Substitutions in a nanobody designed against a Bacillus transglutaminase-like protein

The target is a transglutaminase-like superfamily protein from Bacillus, possibly a single domain of it.

Target sequence: MLKVRVQVFLLLFYIDYLLDKKGLKETCEWIKTKKRKVTQDSVKPEELYKICEIIQTACNKHFLKDKALCLHQSLVGYYILSKNGYNVNMCVGASKVNFTAHAWIEFQERVINDTPDVKEAHNVLFSI

Starting nanobody, numbered sequentially: QVKLQQSGGGLVQPGGSLRLSCAASESISGLYAMGWYRQAPGNQRELVATINNFGRARYADSVKGRFTISRDNAKNTVYLQMNNLEPGDTAVYYCNLAILGWGGSLYYYWGQGTQVTVSS

Folding the sequences together gives this model.
Amino acid sequence: MLKVRVQVFLLLFYIDYLLDKKGLKETCEWIKTKKRKVTQDSVKPEELYKICEIIQTACNKHFLKDKALCLHQSLVGYYILSKNGYNVNMCVGASKVNFTAHAWIEFQERVINDTPDVKEAHNVLFSI
Amino acid sequence: QVKLQQSGGGLVQPGGSLRLSCAASESISGLYAMGWYRQAPGNQRELVATINNFGRARYADSVKGRFTISRDNAKNTVYLQMNNLEPGDTAVYYCNLAILGWGGSLYYYWGQGTQVTVSS
């Protein structure tokens, strides 16, 4: 939706500002305080896949696209979905093969903003 | 530059116990995890256990219930208590520090390695 695209655009700037001014730990803690009551417990995962695709597309076309990698995209998605009553977790993990970082979002134990196999290909280090 | 100094390990009979220690040369701030990987000859290095700066521990399925990771923040040290050891636990154990930087990159530091051998 156009409204979601505008929200992602503005939020990406704000998330980047918070990371720069407050750092990653404090930014994650701030986002966690914005979680709302879970009100969306019967939603089909396919609805969340589409929202996450919109977020990814907006981040890839953003002025900050070179910085807006999986972490920014997952932070934006985590904020939007948690604020709208979806019980999601954001995970950050290390590849089992080459130890590179990856971030993703889970809903009902399912990866919703990436391929399903990222969960098995990584060792989770952080979950919020 | 952070350095990781490992201690512990050695030879033990099946069913025995060992405790590994890993001390960081300085305090670590921000988002990070410390833990243990292991590598047996001919195998890839695999995660055993981690504990992050929030205190959340995670374990490989093969060691759940037998291994416990813990942390002493005052000493910048993590410990791996390994109980009910099996021959399949034989490997070189490497302490790991993973620091999550801005932009999502992980910066890794490794200890020197400690041999653990489980043999009758």
């Amino acid at each position: 939706m156009l409204k979601v695209r505008v929200q992602v655009f503005l939020l990406l700037f704000y998330i980047d500002y918070l990371l720069d001014k407050k750092g990653l730990k404090e930014t994650c803690e701030w986002i966690k305080t914005k979680k709302r009551k879970v009100t969306q417990d019967s939603v089909k995962p396919e609805e969340l896949y589409k929202i996450c695709e919109i977020i990814q597309t907006a981040c890839n076309k953003h002025f900050l696209k070179d910085k807006a990698l999986c972490l920014h995209q997952s932070l934006v998605g985590y904020y939007i979905l948690s604020k709208n009553g979806y019980n999601v977790n954001m995970c950050v993990g290390a590849s089992k093969v080459n130890f590179t970082a990856h971030a993703w979002i889970e809903f009902q134990e399912r990866v919703i903003n990436d391929t399903p196999d990222v969960k098995e290909a990584h060792n989770v280090l952080f979950s919020i | 530059q952070v350095k990781l100094q490992q201690s512990g390990g050695g030879l033990v009979q099946p069913g025995g116990s060992l405790r590994l220690s890993c001390a960081a040369s300085e305090s670590i701030s921000g988002l990070y995890a410390m833990g243990w990987y292991r590598q047996a000859p001919g195998n890839q290095r695999e995660l055993v256990a981690t504990i992050n700066n929030f205190g959340r521990a995670r374990y490989a399925d093969s060691v759940k219930g037998r291994f416990t990771i813990s942390r002493d923040n005052a000493k910048n040290t993590v410990y791996l208590q390994m109980n009910n050891l099996e021959p399949g636990d034989t490997a070189v154990y490497y302490c790991n520090l993973a620091i999550l930087g801005w932009g999502g990159s992980l910066y890794y530091y490794w200890g020197q390695g400690t041999q653990v051998t489980v043999s009758s």

Every structure and binding outcome here is computed, and nothing has been measured.

The first trial is G104N, at a CDR3 glycine that grazes target L71 and A101. Predicted binding by the variant trails that of the starting design, which remains the current lead. The complex cannot be placed reliably, so the cause is uncertain; the loop may need glycine's small size or flexibility.

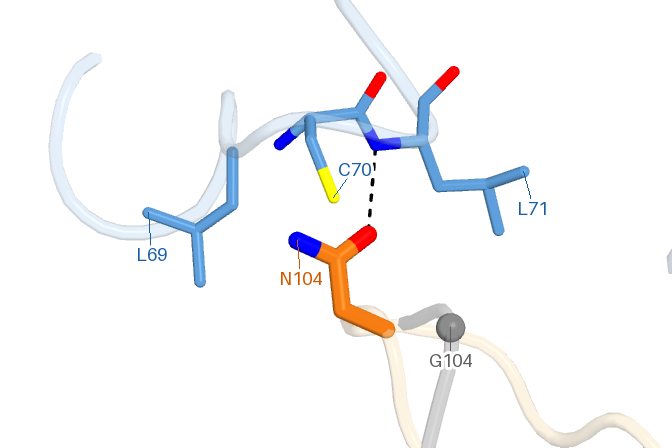
G104N near target L69, C70 and L71, with the old side chain in gray, the new one in orange and target residues in blue. The close-ups each come from a single predicted structure, whose polar contacts are dashed; the discussion ignores those that don't recur across predictions.

The next trial is Y108R. In CDR3, Y108 lies against target F99 and hydrogen-bonds to its backbone. With this substitution, binding would probably be compromised. No dependable arrangement of the complex emerges, but a long, positively charged side chain may be ill suited beside this phenylalanine.

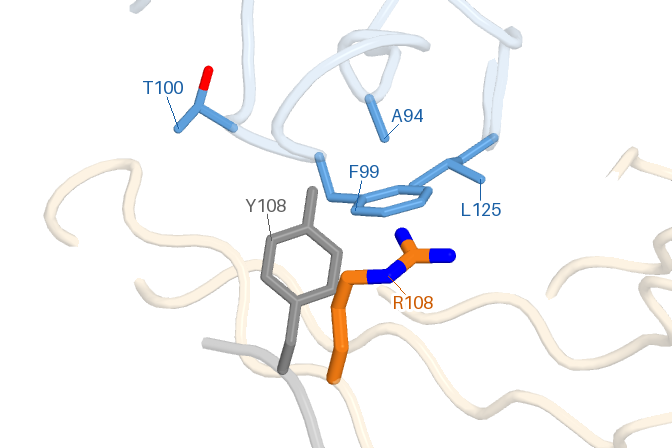
Y108R near target A94, F99, T100 and L125.

Y108L replaces the same tyrosine, which meets both the side chain and backbone of target F99, with leucine. Binding worsens in the prediction, and the binding geometry is again unresolved. Leucine has no polar group on its side chain, which suggests that hydrophobic bulk alone does not serve this position.

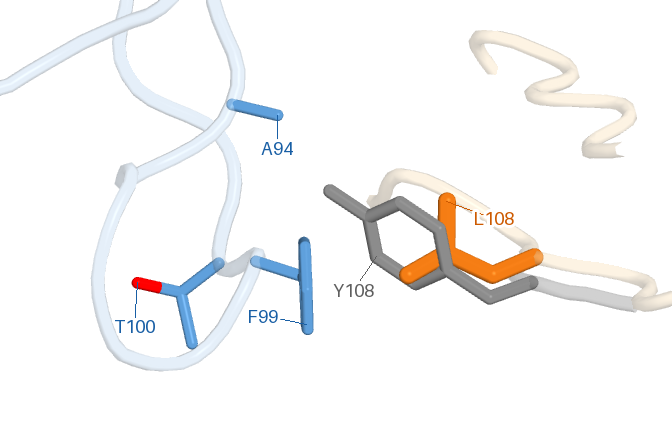
Y108L near target A94, F99 and T100.

Y32L alters a CDR1 tyrosine that only brushes target F126. The substitution is likely a setback. The model settles on no clear orientation, and so light an original contact hardly explains the loss. The aromatic ring may instead support the nanobody's own loops.

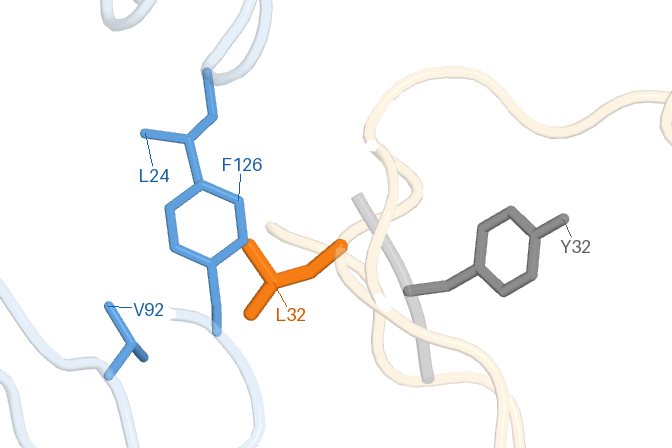
Y32L near target L24, V92 and F126.

N52P+W102V changes two loops. In CDR2, N52 hydrogen-bonds to the backbone of target L125 and rests against F126; in CDR3, W102 leans on target L19 and K67. The variant behaves as a greatly improved binder in the model and becomes the current lead. P52 gives up the hydrogen bond but stays against target F126, while V102 lightly meets target L19, G23, L24, L71 and H72. Binder A33 now reaches target F126, and binder F54 reaches target E29 and K32. Proline may stiffen CDR2, and valine may let CDR3 sit closer to the helices, but this trial cannot divide the credit.

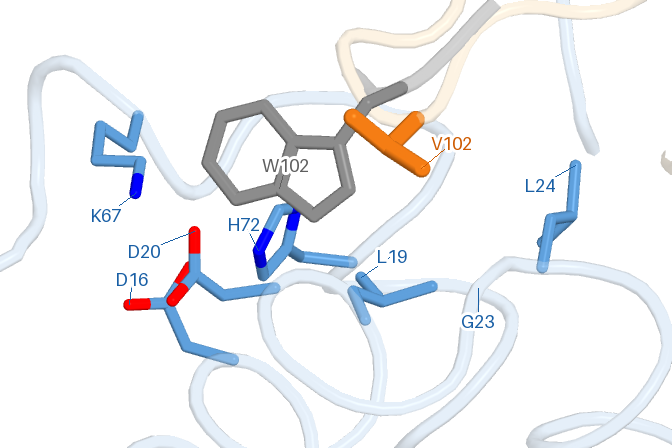
W102V near target residues including L19, G23, L24, K67 and H72.

R58N shortens a CDR2 arginine that, in the current lead, contacts target V124 and hydrogen-bonds to S127. The predicted grip on the target neither tightens nor loosens, and R58 is retained. N58 keeps the V124 contact but loses the hydrogen bond. Binder R56 now bonds to target S127, including backbone to backbone, and binder N53 meets target K25, which may offset the loss.

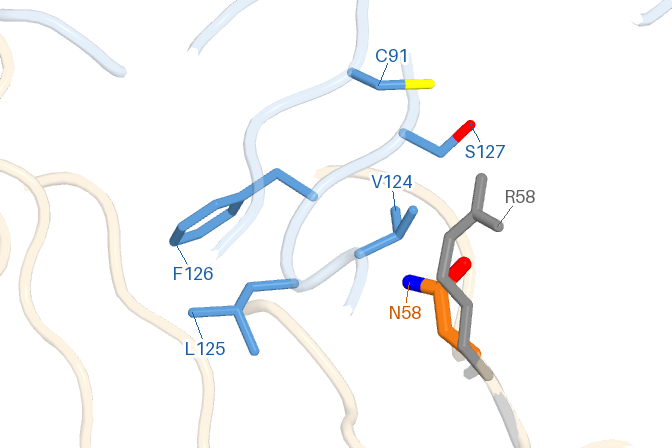
R58N near target V124, L125, F126 and S127.

Y32H returns to the CDR1 tyrosine at the fringe of target F126. Computed binding falls short of that of the current lead. H32 touches F126 just as faintly, so the contacts offer no explanation. Together with the leucine result, this suggests a need for a larger hydrophobic ring.

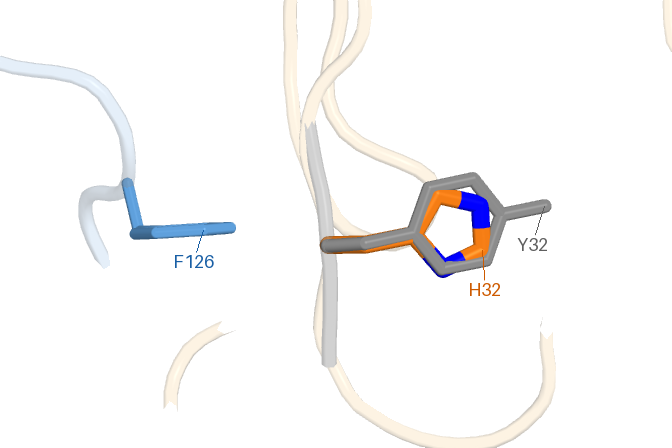
Y32H beside target F126.

F54V+G55Y alters adjacent CDR2 residues. F54 lies across target C28, E29, K32 and I128, while G55 skims target S127. The pair would probably impair binding. V54 makes only a glancing contact with target K25, Y55 rests on target I128, and binder R58 loses its hydrogen bond to target S127. The tyrosine apparently fails to replace the phenylalanine's coverage of the helix, although either substitution could be responsible.

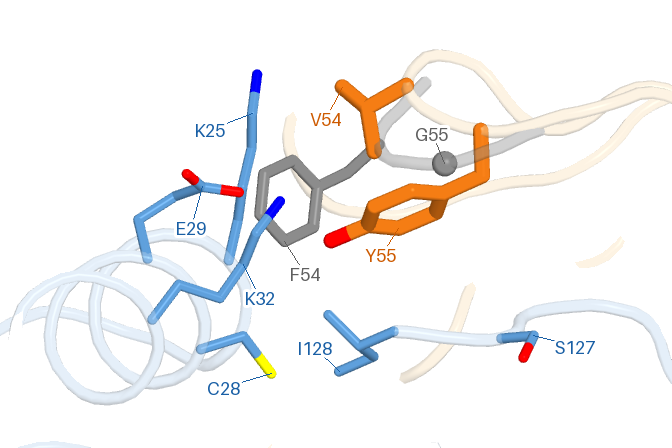
F54V+G55Y near target K25, C28, E29, K32, S127 and I128.

L100Q puts an amide in place of the CDR3 leucine that nestles among target L24, V92 and F126. Predicted binding worsens sharply, and no trustworthy model of the complex results. Burying a polar group among these hydrophobic side chains would cost it its hydrogen bonds to water, a plausible reason for so large a loss.

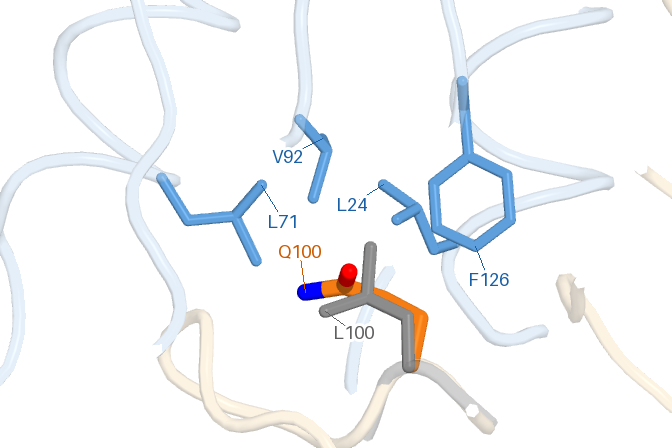
L100Q near target L24, L71, V92 and F126.

Y108N revisits the tyrosine that lies against target F99 and bonds to its backbone. The substitution is likely an improvement, and the variant becomes the current lead. N108 keeps the backbone hydrogen bond without the ring contact, and binder L106 gains a contact with target T100. A short polar side chain may let CDR3 settle nearer this strand. That would also fit the arginine and leucine results, although those came from the starting design.

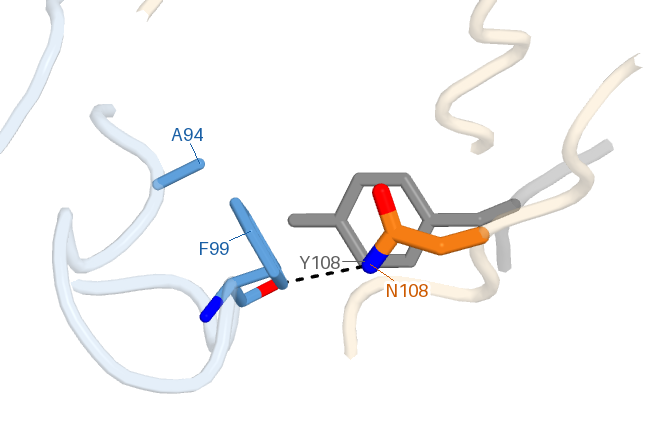
Y108N near target A94 and F99.

V102W restores the original tryptophan where valine lightly touches target L19, L24, L71 and H72. The variant is modelled as a compromised binder, so V102 stays. W102 presses against target L19 and G23, yet its bulk seems to fit this helical surface less well. The reversal suggests that valine contributed to the gain from N52P+W102V, while leaving the proline's share unknown.

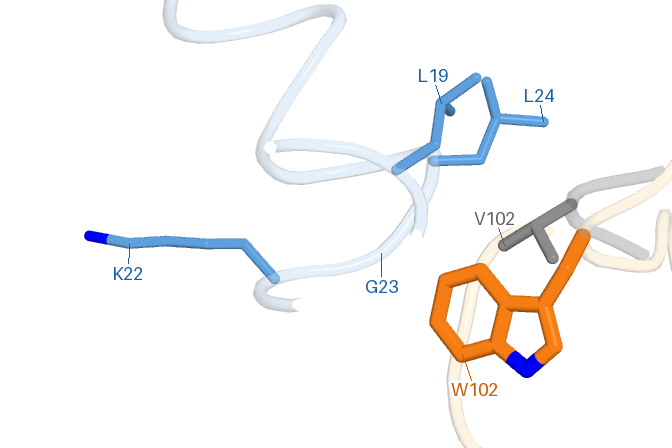
V102W near target L19, K22, G23 and L24.

N108D places a negative charge on the residue that hydrogen-bonds to the backbone of target F99. The computed grip is essentially unchanged, and the current lead keeps N108. D108 touches F99 without that bond, and binder L106 leaves target T100. Elsewhere, binder L31 and N53 meet target K25, and binder F54 meets target C28. These gains may compensate, or a short polar side chain may matter more than the particular bond.

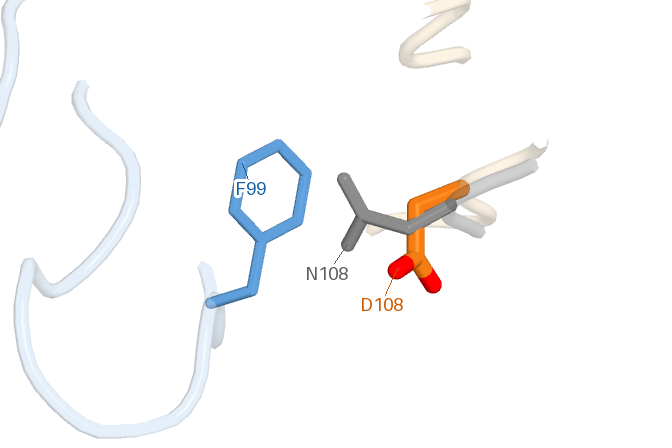
N108D beside target F99.

G30N adds a side chain to a CDR1 glycine in faint contact with target K25. Predicted binding lags behind that of the current lead. N30 finds no consistent partner on the target, and binder F54 loses its contact with target E29. Glycine may permit a loop shape that helps position the neighboring CDR2.

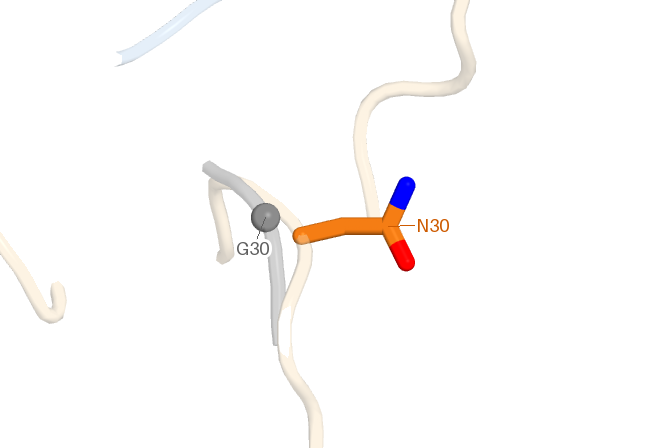
G30N, with no target residue close enough to be drawn.

A33V+L100P changes A33 in CDR1, which rests on target F126, and L100 in CDR3, which contacts target L24, V92 and F126. Binding would probably suffer. V33 reaches both L125 and F126 of the target, but P100 retains only V92. Binder T50 gains a hydrogen bond to the target L125 backbone, binder L31 meets target K25, and binder F54 trades target K32 for C28. Poorer filling of the hydrophobic patch by proline may outweigh the gains, though neither substitution is tested alone.

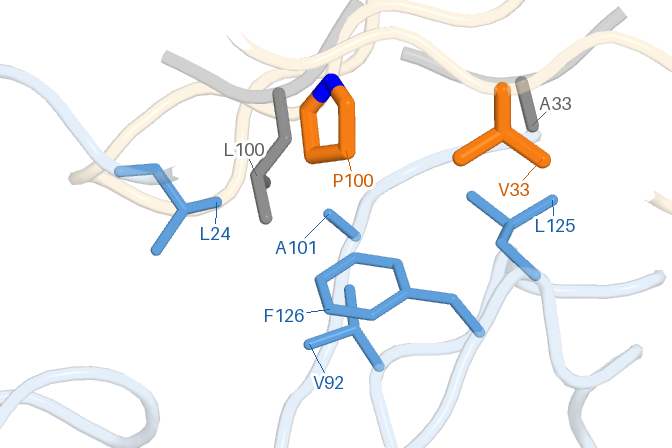
A33V+L100P near target L24, V92, A101, L125 and F126.

A98L enlarges an alanine at the base of CDR3 that just reaches target L125 and F126. Binding deteriorates severely in the prediction, and the nanobody's placement becomes uncertain. The alanine probably occupies a tight space, where leucine would crowd the target strand or displace the loop.

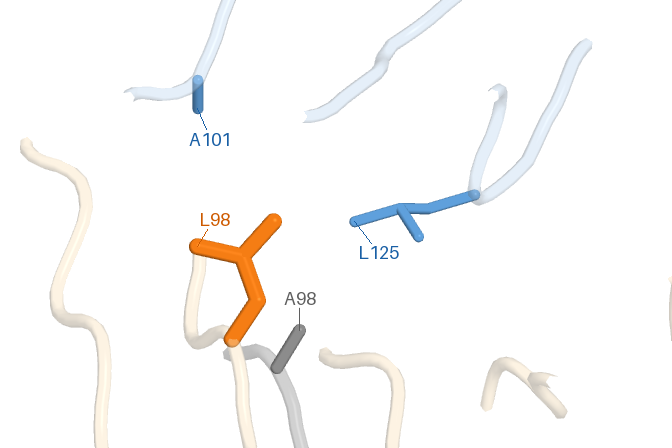
A98L near target A101 and L125.

Y32F removes the hydroxyl from the tyrosine that brushes target F126. The substitution is likely a wash, and Y32 is retained. F32 has no persistent target contact, while binder L31 gains one with target K25. Since leucine and histidine both fare worse, the six-membered ring seems to be what counts, perhaps as internal support for the loop.

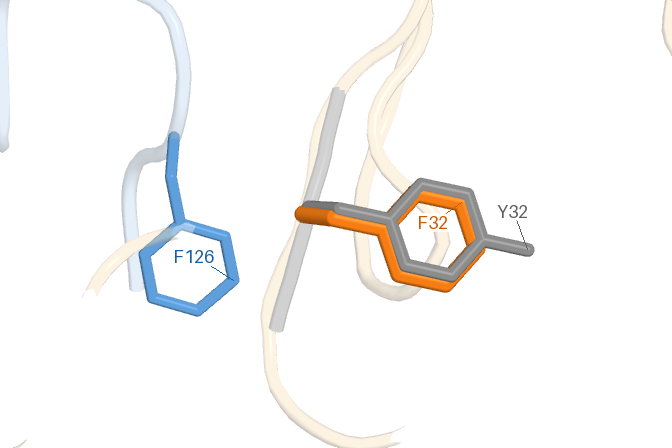
Y32F beside target F126.

L100I swaps the leucine among target L24, V92 and F126 for its isomer. The variant is predicted to be an improved binder and becomes the current lead. I100 keeps target L24 and V92, although both it and binder A33 lose target F126. Binder L31 and N53 gain target K25, and binder F54 gains target C28. Isoleucine preserves the hydrophobic bulk that glutamine and proline lack, and its shape may seat the other loops better. Similar gains accompany N108D without benefit, however, so the contacts are an incomplete explanation.

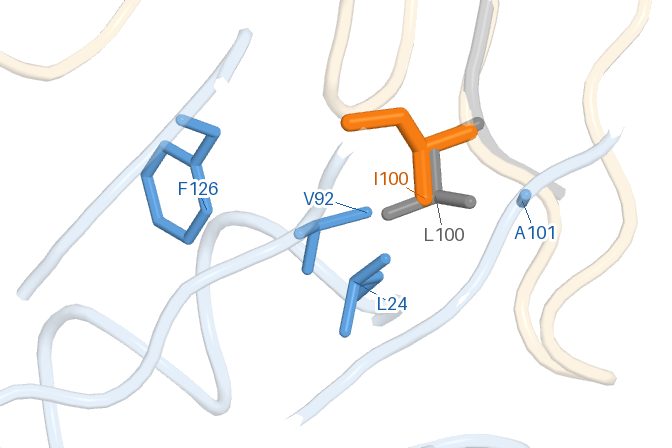
L100I near target L24, V92, A101 and F126.

G101P replaces a CDR3 glycine that grazes target L24 and L71. The modelled grip loosens, and G101 stays. P101 makes the same faint contacts, but binder L106 loses target T100 and binder N108 loses its hydrogen bond to the target F99 backbone. Proline's restricted backbone probably shifts the later part of the loop.

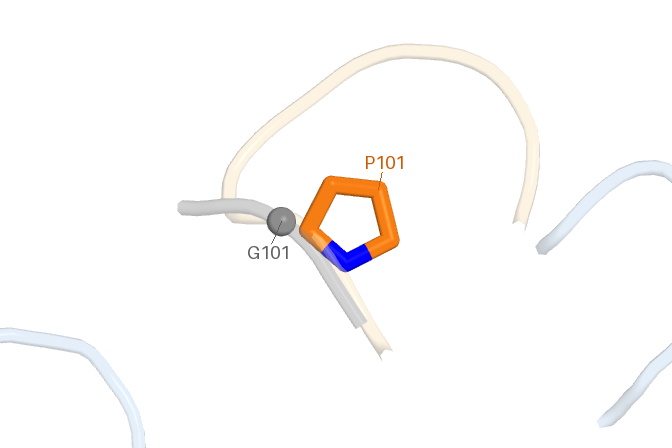
G101P, with no target residue close enough to be drawn.

The best design overall carries N52P+L100I+W102V+Y108N. Its predicted binding far exceeds that of the starting design, and its interface is modelled with confidence.

Final sequence: QVKLQQSGGGLVQPGGSLRLSCAASESISGLYAMGWYRQAPGNQRELVATIPNFGRARYADSVKGRFTISRDNAKNTVYLQMNNLEPGDTAVYYCNLAIIGVGGSLYNYWGQGTQVTVSS

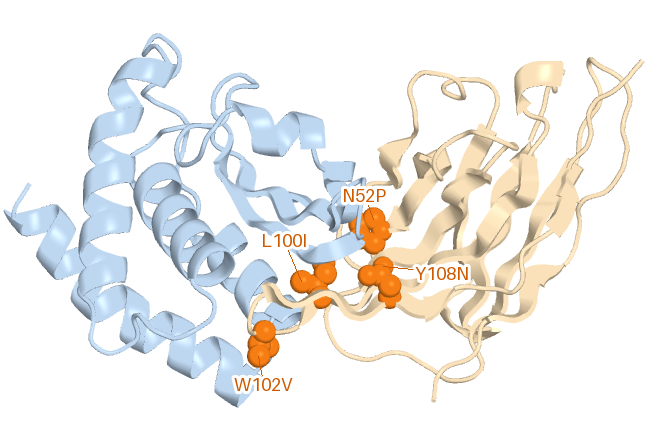
The whole final complex, with the target in pale blue, the nanobody in pale orange and side chains that differ from the start as orange spheres.

Against this target, the predictions favor close-fitting hydrophobic side chains across its helices and strands. Binder position 100 needs a bulky aliphatic residue against target L24 and V92, with isoleucine the best tried. Position 102 prefers valine to tryptophan beside target L19, G23 and L24. Position 108 suits a short polar residue, asparagine or aspartate, next to target F99. In CDR2, the favored design has proline at 52, whose separate effect is untested, and F54 spanning target K25, C28, E29, F126 and I128. Position 58, beside target V124, accepts arginine or asparagine.

Positions left unvaried complete the predicted interface. Binder L31 meets target L24, K25 and F126, with N53 also on K25, and binder L106 covers target A94, T100, A101 and L125. Binder Y37 and W110 contact target F99, while binder L47 and T50 meet target N123 and L125, respectively.

Lightly contacting binder residues matter too: the predictions favor tyrosine or phenylalanine at 32, alanine at 98, and glycine at 30, 101 and 104. They argue against arginine or leucine at 108, against proline at 101, and most strongly against a polar side chain at 100 or added bulk at 98.